# A nanobody against a Nitrososphaerota L7Ae family protein

The target is a ribosomal L7Ae/L30e/S12e/Gadd45 family protein from Nitrososphaerota.

Target sequence, possibly a single domain: MSKLLAKTLKDAVREKRLVTGARQVMNTAGDSSLVVLSDPNNVALSHKTSESAEKAKVPVMRYGGTSVALGKLCGLQFRVSALAIMGVDDSMVQSIIKENE

Starting nanobody, numbered sequentially along the chain: QVQLQESGGGLVQAGGSLRLSCAASGSPVSKLLIDWDRQAPGKQRELVATITDVGNTFYADSVKGRFTISRDNAKNTVYLQMNSLKPEDTAVYYCNALDFDPSGQLVDYWGQGTQVTVSS

Predicted complex (target, then binder):
Amino acid sequence: MSKLLAKTLKDAVREKRLVTGARQVMNTAGDSSLVVLSDPNNVALSHKTSESAEKAKVPVMRYGGTSVALGKLCGLQFRVSALAIMGVDDSMVQSIIKENE
Amino acid sequence: QVQLQESGGGLVQAGGSLRLSCAASGSPVSKLLIDWDRQAPGKQRELVATITDVGNTFYADSVKGRFTISRDNAKNTVYLQMNSLKPEDTAVYYCNALDFDPSGQLVDYWGQGTQVTVSS
């Protein structure tokens, strides 16, 4: 797991630049820098969220851990299946995706 | 435990240069993601520059082209070269390191800070 993703999430939480939940992610896709999905078993939710981000031309990546682990990374007491990060420049977004491969 | 020690701060005239050092102990600096953050009086702490464990670098817009973050693995030290300094760069500069502990939890470590004062 990339330390850059973890840092970016930590900073986004502190600076209130993080949106969690499929509905909120879809509603804010056009203002987002990166969308992260963690739950491969919820295909319908994942598909709708991905479509919204792709329509807004926002990169989508899959977190390799569980929705519980992604929630913990955000400092949350509940699982996170989808999130959007705002205010991240394009070069950092591309590095996050590449380092998470 | 990782410990970080900043140095190199001081008083400098506008247009001048300083180099800050962040010496790490307890872990190879090449294992860590290192930030420089700064905090001016009465303001929120802001990110200045990042160097990742694989060596990628990132900068706040306000310092791009003027500041350079670098790493010397042999000295276990990260540097911030600050050129063309402006009075608005006046702040306490903090080194921050991020790693995962053996359980996979994100842990951060902070230095004590070093004062940079840029006079007009």

All structures and binding effects here are model predictions, and experiments might show something different.

## CDR2 and the target's L4

Variant T52Y behaves as a severely compromised binder in the predictions, relative to the starting design, which serves as the baseline. The binder's T52 lies in CDR2 and rests against L4, a helical residue of the target. With tyrosine there, no reliable bound arrangement emerges, so new contacts cannot be assigned. The ring may need more room than this spot offers.

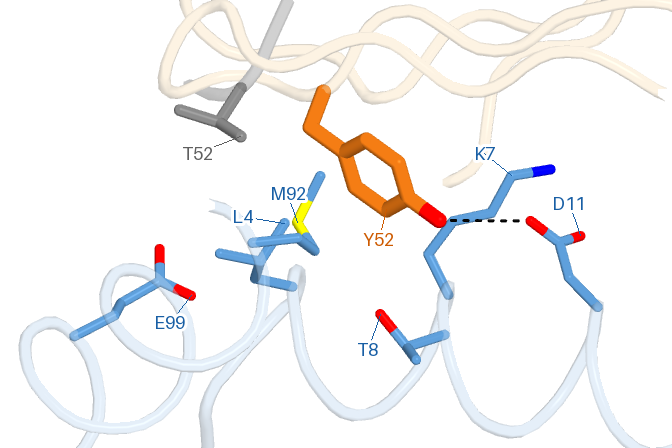
T52Y near the target's L4, M92 and E99, with the old side chain in gray, the new one in orange and target residues in blue. The close-ups each come from a single predicted structure, whose polar contacts are dashed; the text counts only contacts that most of the models share.

Here is the call for T52I: predicted binding is sharply down. Isoleucine keeps threonine's branched shape and would seem a natural partner for the target's L4, yet the placement of the binder becomes uncertain. A hydrophobic neighbor does not guarantee that a more hydrophobic side chain will suit.

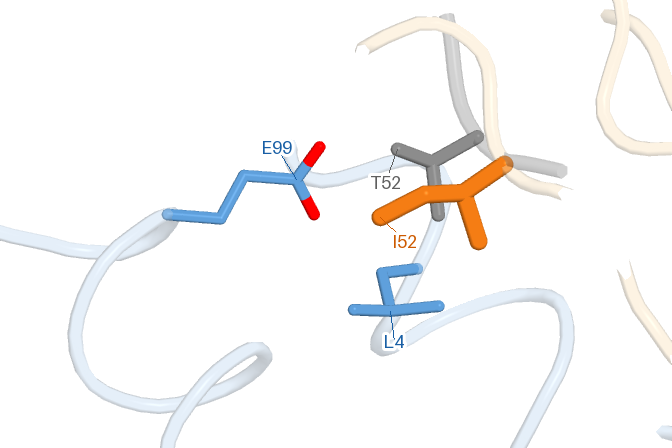
T52I with the target's L4 and E99.

If T52V is made, the binder is expected to bind far worse, again without a dependable model of the complex. Valine is nearly the size of threonine, with a methyl in place of the hydroxyl, so bulk alone cannot account for these losses. The hydroxyl probably matters, although the contact with the target's L4 does not show how. The baseline keeps T52.

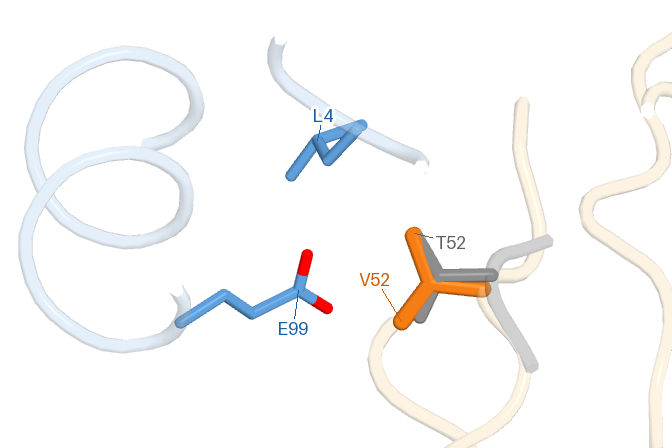
T52V beside L4 and E99 of the target.

## CDR3 and CDR2 on the target's helices

Variant L106F is predicted to be a badly compromised binder. The baseline's L106, in CDR3, lies against the target's A6 and K10, whereas the phenylalanine version finds no trustworthy fit. A flat, rigid ring may adapt poorly to this stretch of helix.

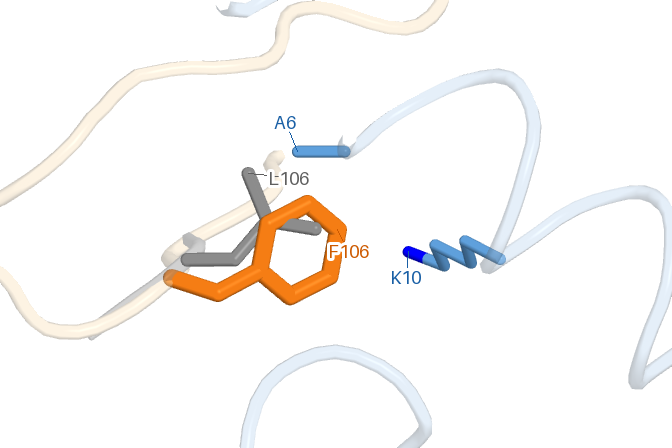
L106F with the target's A6 and K10.

The call for V54R is that predicted binding is up. In CDR2, valine simply leans on the target's E99. Arginine keeps that contact and adds a hydrogen bond to the E99 backbone, while the binder's neighboring D53 settles against the target's K3. A long, positive hydrogen-bond donor plausibly suits this acidic end of the target. V54R enters the baseline.

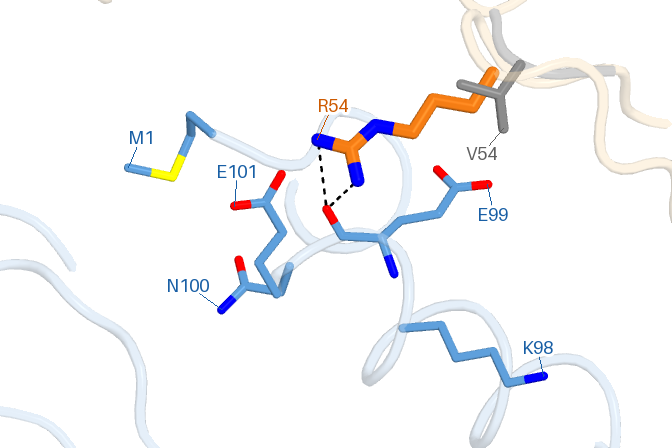
V54R among the target's M1, K98, E99, N100 and E101.

If D99Y is made, the binder is expected to bind much more weakly. The binder's D99, in CDR3, touches the target's K3 and forms a salt bridge with it. Tyrosine cannot supply the negative charge, and the variant has no convincing bound position. The lost charge pair is a likely cause, though added bulk may contribute, and D99 stays.

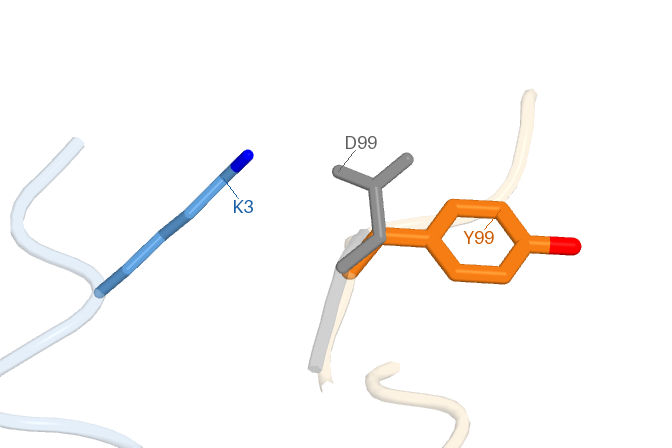
D99Y next to the target's K3.

## Around the target's K7 and K10

Variant L98Y behaves as an improved binder in the model. Both leucine and tyrosine at this CDR3 position lie against the target's K7, and the binder's L106 now touches that lysine too. The ring may give the lysine's hydrocarbon stem a broader surface to rest on, though the small change in contacts leaves this tentative. L98Y joins V54R in the baseline.

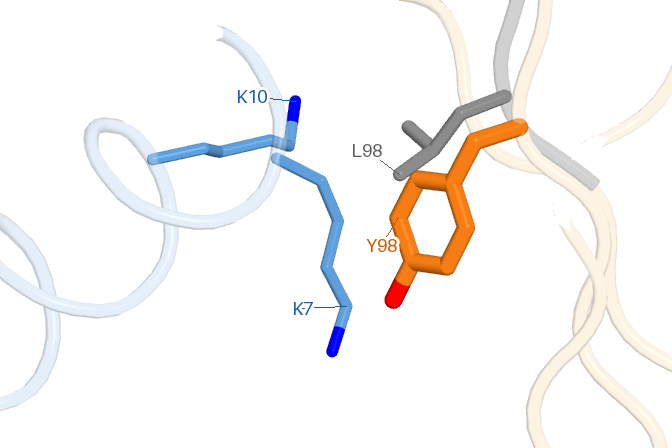
L98Y with the target's K7 and K10.

For Y98T, the call is that predicted binding is down. Threonine still touches the target's K7 and even hydrogen bonds to it, as does the binder's N96, while the binder's N56 gains contact with the target's K98 and E99. However, the binder's L33 leaves K7, and its F58 leaves the target's L4 and S95. The new contacts apparently do not repay the lost packing, so Y98 remains.

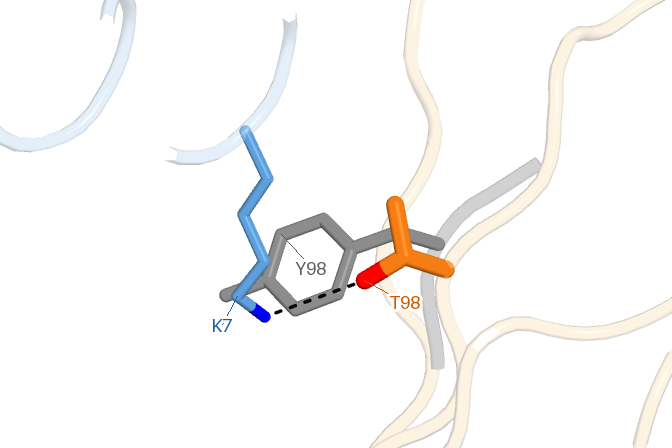
Y98T beside the target's K7.

If L33I is made, the binder is predicted to bind better. Either isomer at this CDR1 position contacts the target's K3, L4 and K7, and the differences appear elsewhere. The binder's R54 gains a salt bridge with the target's E99, and Y98 reaches the target's K10.

There are apparent costs too: the binder's T52 loses its hydrogen bond and packing with E99, D53 loses its salt bridge with K3, and D35 comes near the target's like-charged D11. The altered branching may reseat the binder with a net benefit. L33I is carried forward.

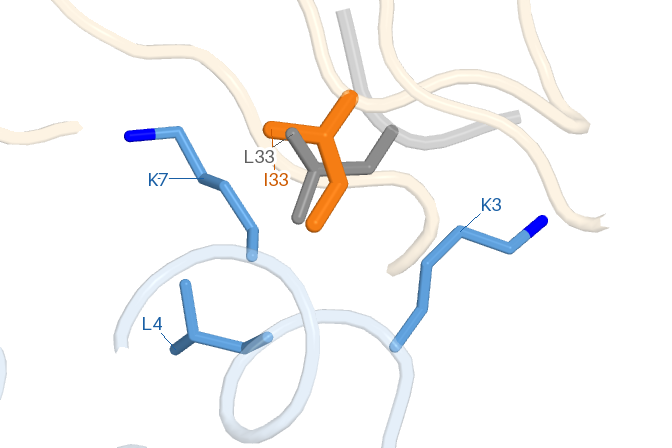
L33I against the target's K3, L4 and K7.

Variant L106W behaves as a heavily compromised binder in the predictions. Tryptophan retains leucine's contacts with the target's A6, K7 and K10, but the backbone hydrogen bond to K10 disappears. The binder's Y98 also loses its packing on the target's K10 and D11 and its hydrogen bond to D11, while F58 gains contact with the target's L4. Both aromatics tried at 106 fare poorly, and this one seems to disturb its CDR3 neighbor. The edit is dropped.

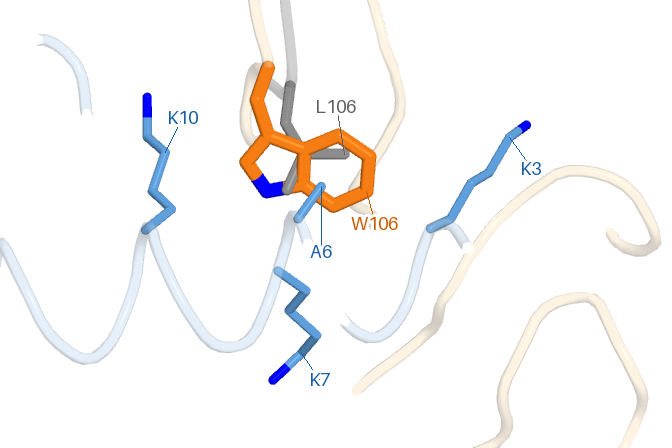
L106W with the target's K3, A6, K7 and K10.

## The two ends of the target chain

Here is the call for F100Y: predicted binding is flat. The binder's F100, in CDR3, spans the target's M1, K3 and A6, while tyrosine touches only K3. The contacts do not explain why this costs so little, although a ring against K3 may be sufficient. The baseline retains F100.

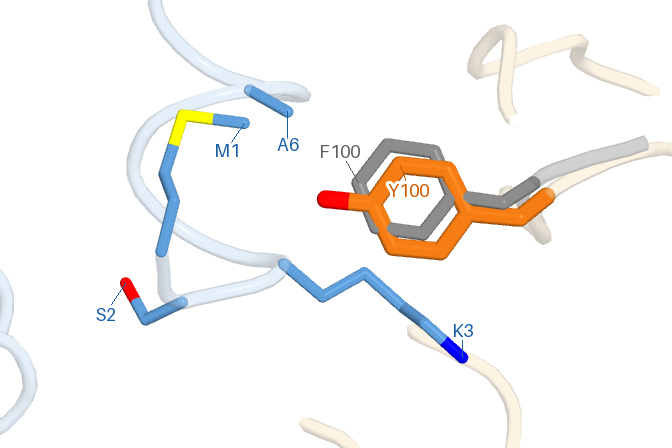
F100Y near the target's M1, S2, K3 and A6.

If the reversion R54V is made, the binder is expected to bind worse. Arginine packs against the target's E99 and pairs with its charge, whereas valine only grazes it. The binder's D53 trades packing on the target's K3 for a salt bridge, evidently without making up the difference. Arginine thus appears useful with Y98 and I33 present as well, and it stays.

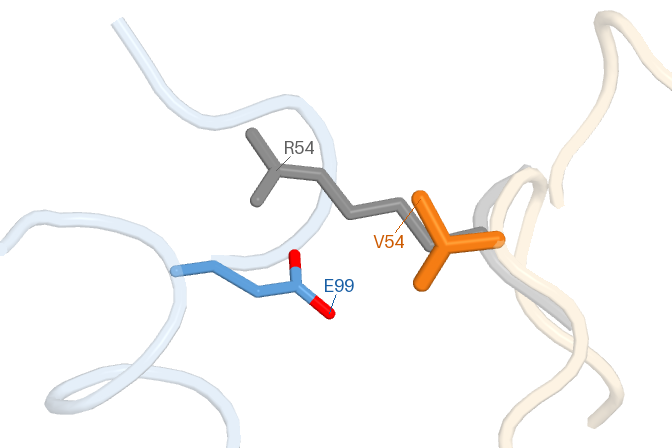
R54V with the target's E99.

Variant F100M is modelled as a compromised binder and is set aside. Methionine keeps contact with the target's M1 and K3 but misses A6, and the binder's Y98 loses its packing on the target's K10 and D11. Since tyrosine also misses A6 and is tolerated, that contact is an unlikely explanation. An aromatic ring may instead help hold CDR3 in shape.

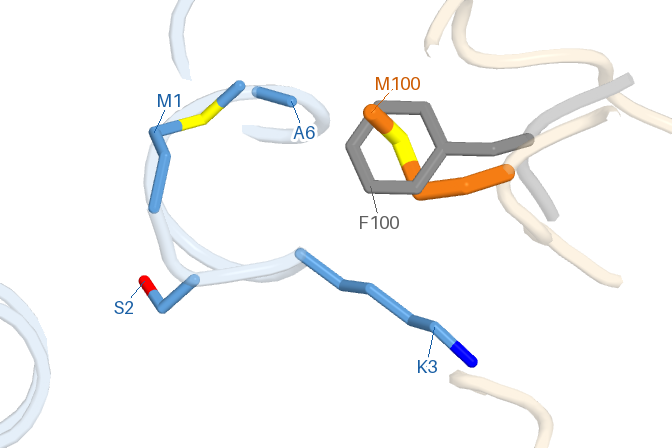
F100M alongside the target's M1, S2, K3 and A6.

The call for T52H is that predicted binding is steeply down. Histidine keeps the contact with the target's L4 and adds both packing and a hydrogen bond to the target's E99. The binder's D53 again exchanges packing on K3 for a salt bridge. These contacts do not explain so large a loss. Taken together, the edits at 52 suggest a need for a side chain both small and polar, and threonine remains.

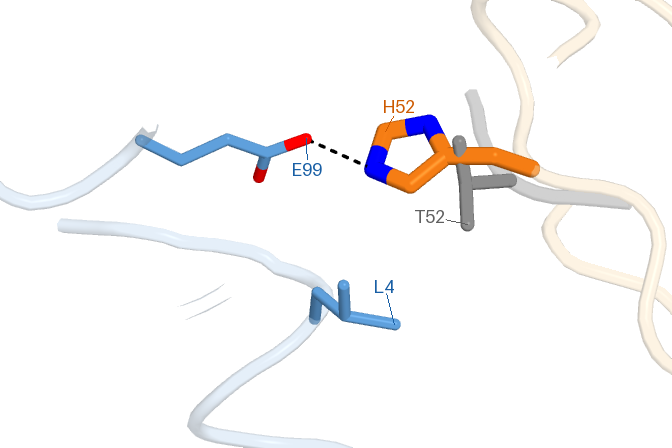
T52H with the target's L4 and E99.

## CDR3 along the lysine-rich helix

If L106M is made, the binder is predicted to bind better. Methionine preserves the contacts with the target's A6 and K10, including the backbone hydrogen bond, and touches K3 in place of K7. The binder's F58 also gains contact with the target's L4. A slender, flexible chain can plausibly follow the helix surface in a way that phenylalanine and tryptophan cannot. L106M is added to the baseline.

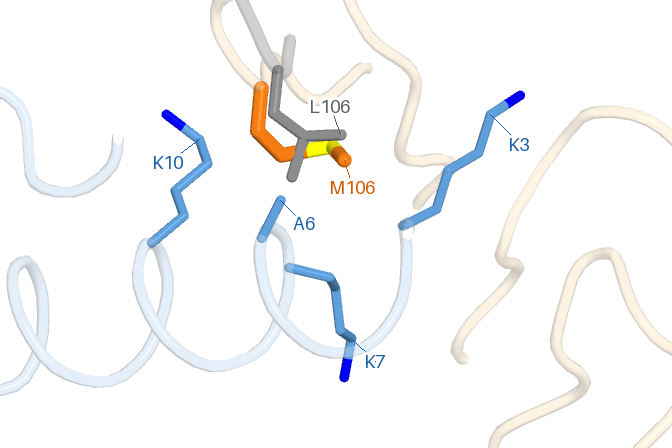
L106M with the target's K3, A6, K7 and K10.

## Beside the target's E99 and R14

Variant R54D behaves as a compromised binder in the model. The salt bridge with the target's E99 gives way to two negative charges close together. The binder's T52 also loses the target's L4, M106 loses its backbone hydrogen bond to K10, and D53 shifts from packing on K3 to a salt bridge. With valine and aspartate both inferior, reach and positive charge seem to be what serve position 54. R54 is kept.

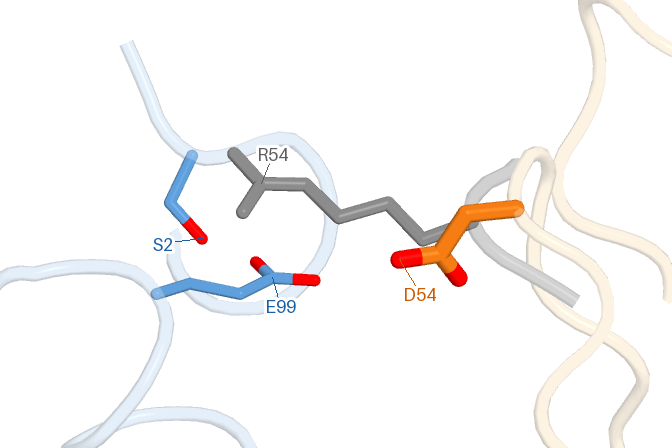
R54D near the target's S2 and E99.

For N96K, the call is that predicted binding is flat. The binder's N96, at the base of CDR3, scarcely meets the target's R14. Lysine puts a like charge near that arginine, and the binder's Y98 loses its hydrogen bond to it. Both changes look unfavorable, but flexible side chains at the edge of the interface may accommodate them. The baseline is unchanged.

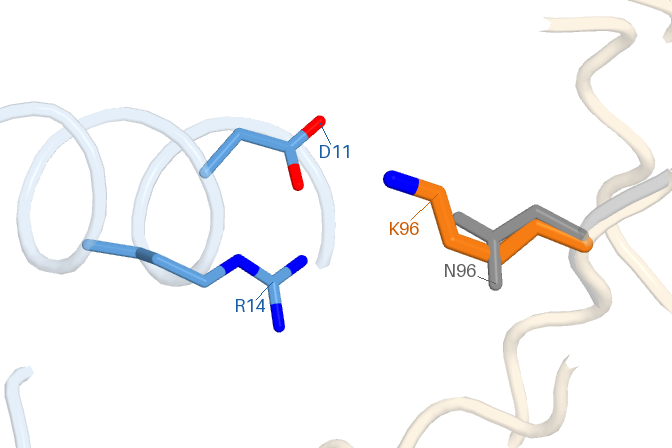
N96K with the target's D11 and R14.

## CDR2 at M92 and CDR1 at K3

If F58Q is made, the binder is expected to bind far worse. The binder's F58, in CDR2, covers the target's L4, S91, M92 and S95. Glutamine keeps only M92 of these, touches the target's D89, and hydrogen bonds to the backbone of G87 and D89 in a shifted complex.

The binder's D37 now pairs with the target's R14, L47 meets E15 and T52 meets M92, while Y98 loses its hydrogen bond to D11 and D53 its packing on K3. The phenyl ring probably acts as a hydrophobic anchor that these new contacts cannot replace, and it stays.

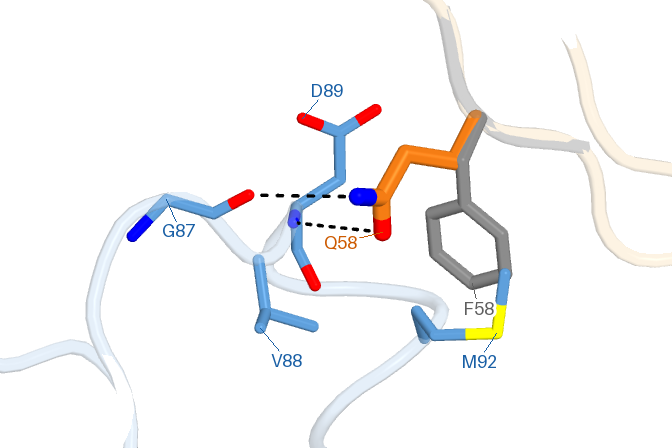
F58Q near the target's G87, V88, D89 and M92, with the old binder laid onto the new pose.

Variant K31Q is predicted to behave as a binder equivalent to the baseline, and it is not adopted. This CDR1 residue hydrogen bonds to the target's K3 through its backbone, which glutamine does as readily as lysine. The binder's F58 loses the target's L4 and M106 loses its backbone hydrogen bond to K10, so neither contact appears essential on its own.

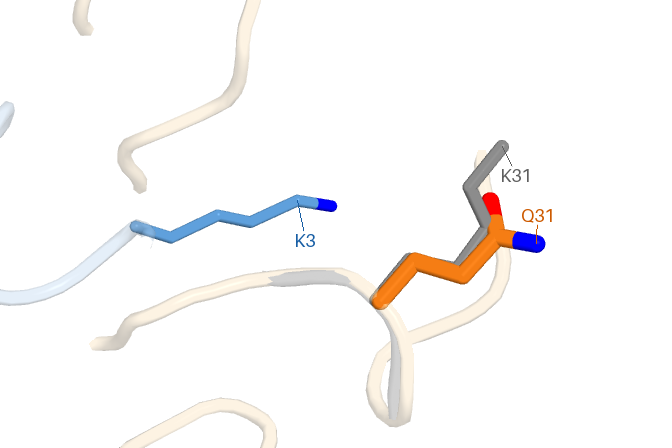
K31Q beside the target's K3.

## The assembled interface

The best design overall is L33I/V54R/L98Y/L106M. It is predicted to bind far better than the starting nanobody, and its interface is modelled with confidence.

Final sequence: QVQLQESGGGLVQAGGSLRLSCAASGSPVSKLIIDWDRQAPGKQRELVATITDRGNTFYADSVKGRFTISRDNAKNTVYLQMNSLKPEDTAVYYCNAYDFDPSGQMVDYWGQGTQVTVSS

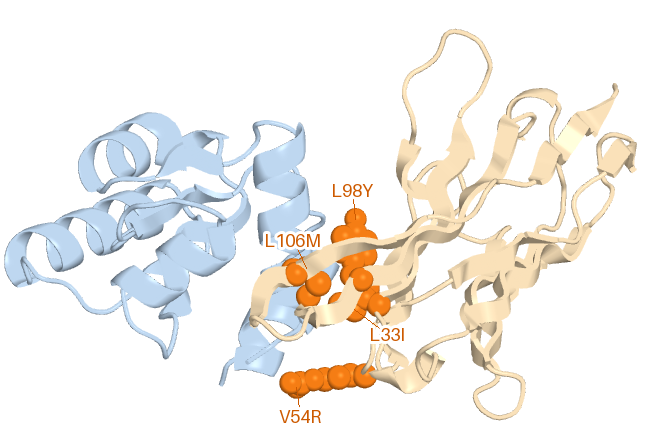
The whole final complex, with the target in pale blue, the binder in pale orange and the side chains that differ from the start as orange spheres.

Along the target helix bearing K3, K7 and K10, the predictions favor covering the lysine stems while pairing nearby charges. The binder's I33 lies across K3, L4 and K7. Its Y98 covers K7, K10 and D11 and hydrogen bonds to D11 and R14. Position 106 does best with flexible methionine, and position 100 with phenylalanine or tyrosine. The binder's D99 pairs with K3 and appears important. Its D35 and D108 pair with K7 and R14, though neither is tested by an edit.

In CDR2, the predictions favor an aromatic anchor at 58 over the target's L4 and M92, threonine at 52 against L4, and arginine at 54 reaching E99. Binder positions 31 and 96 each tolerate the one edit tried.

The changes to avoid, on these predictions, are larger or purely hydrophobic side chains at 52, phenylalanine or tryptophan at 106, valine or aspartate at 54, and tyrosine in place of the acid at 99. Giving up the rings at 58, 98 or 100 is also disfavored, even where the replacement makes new hydrogen bonds.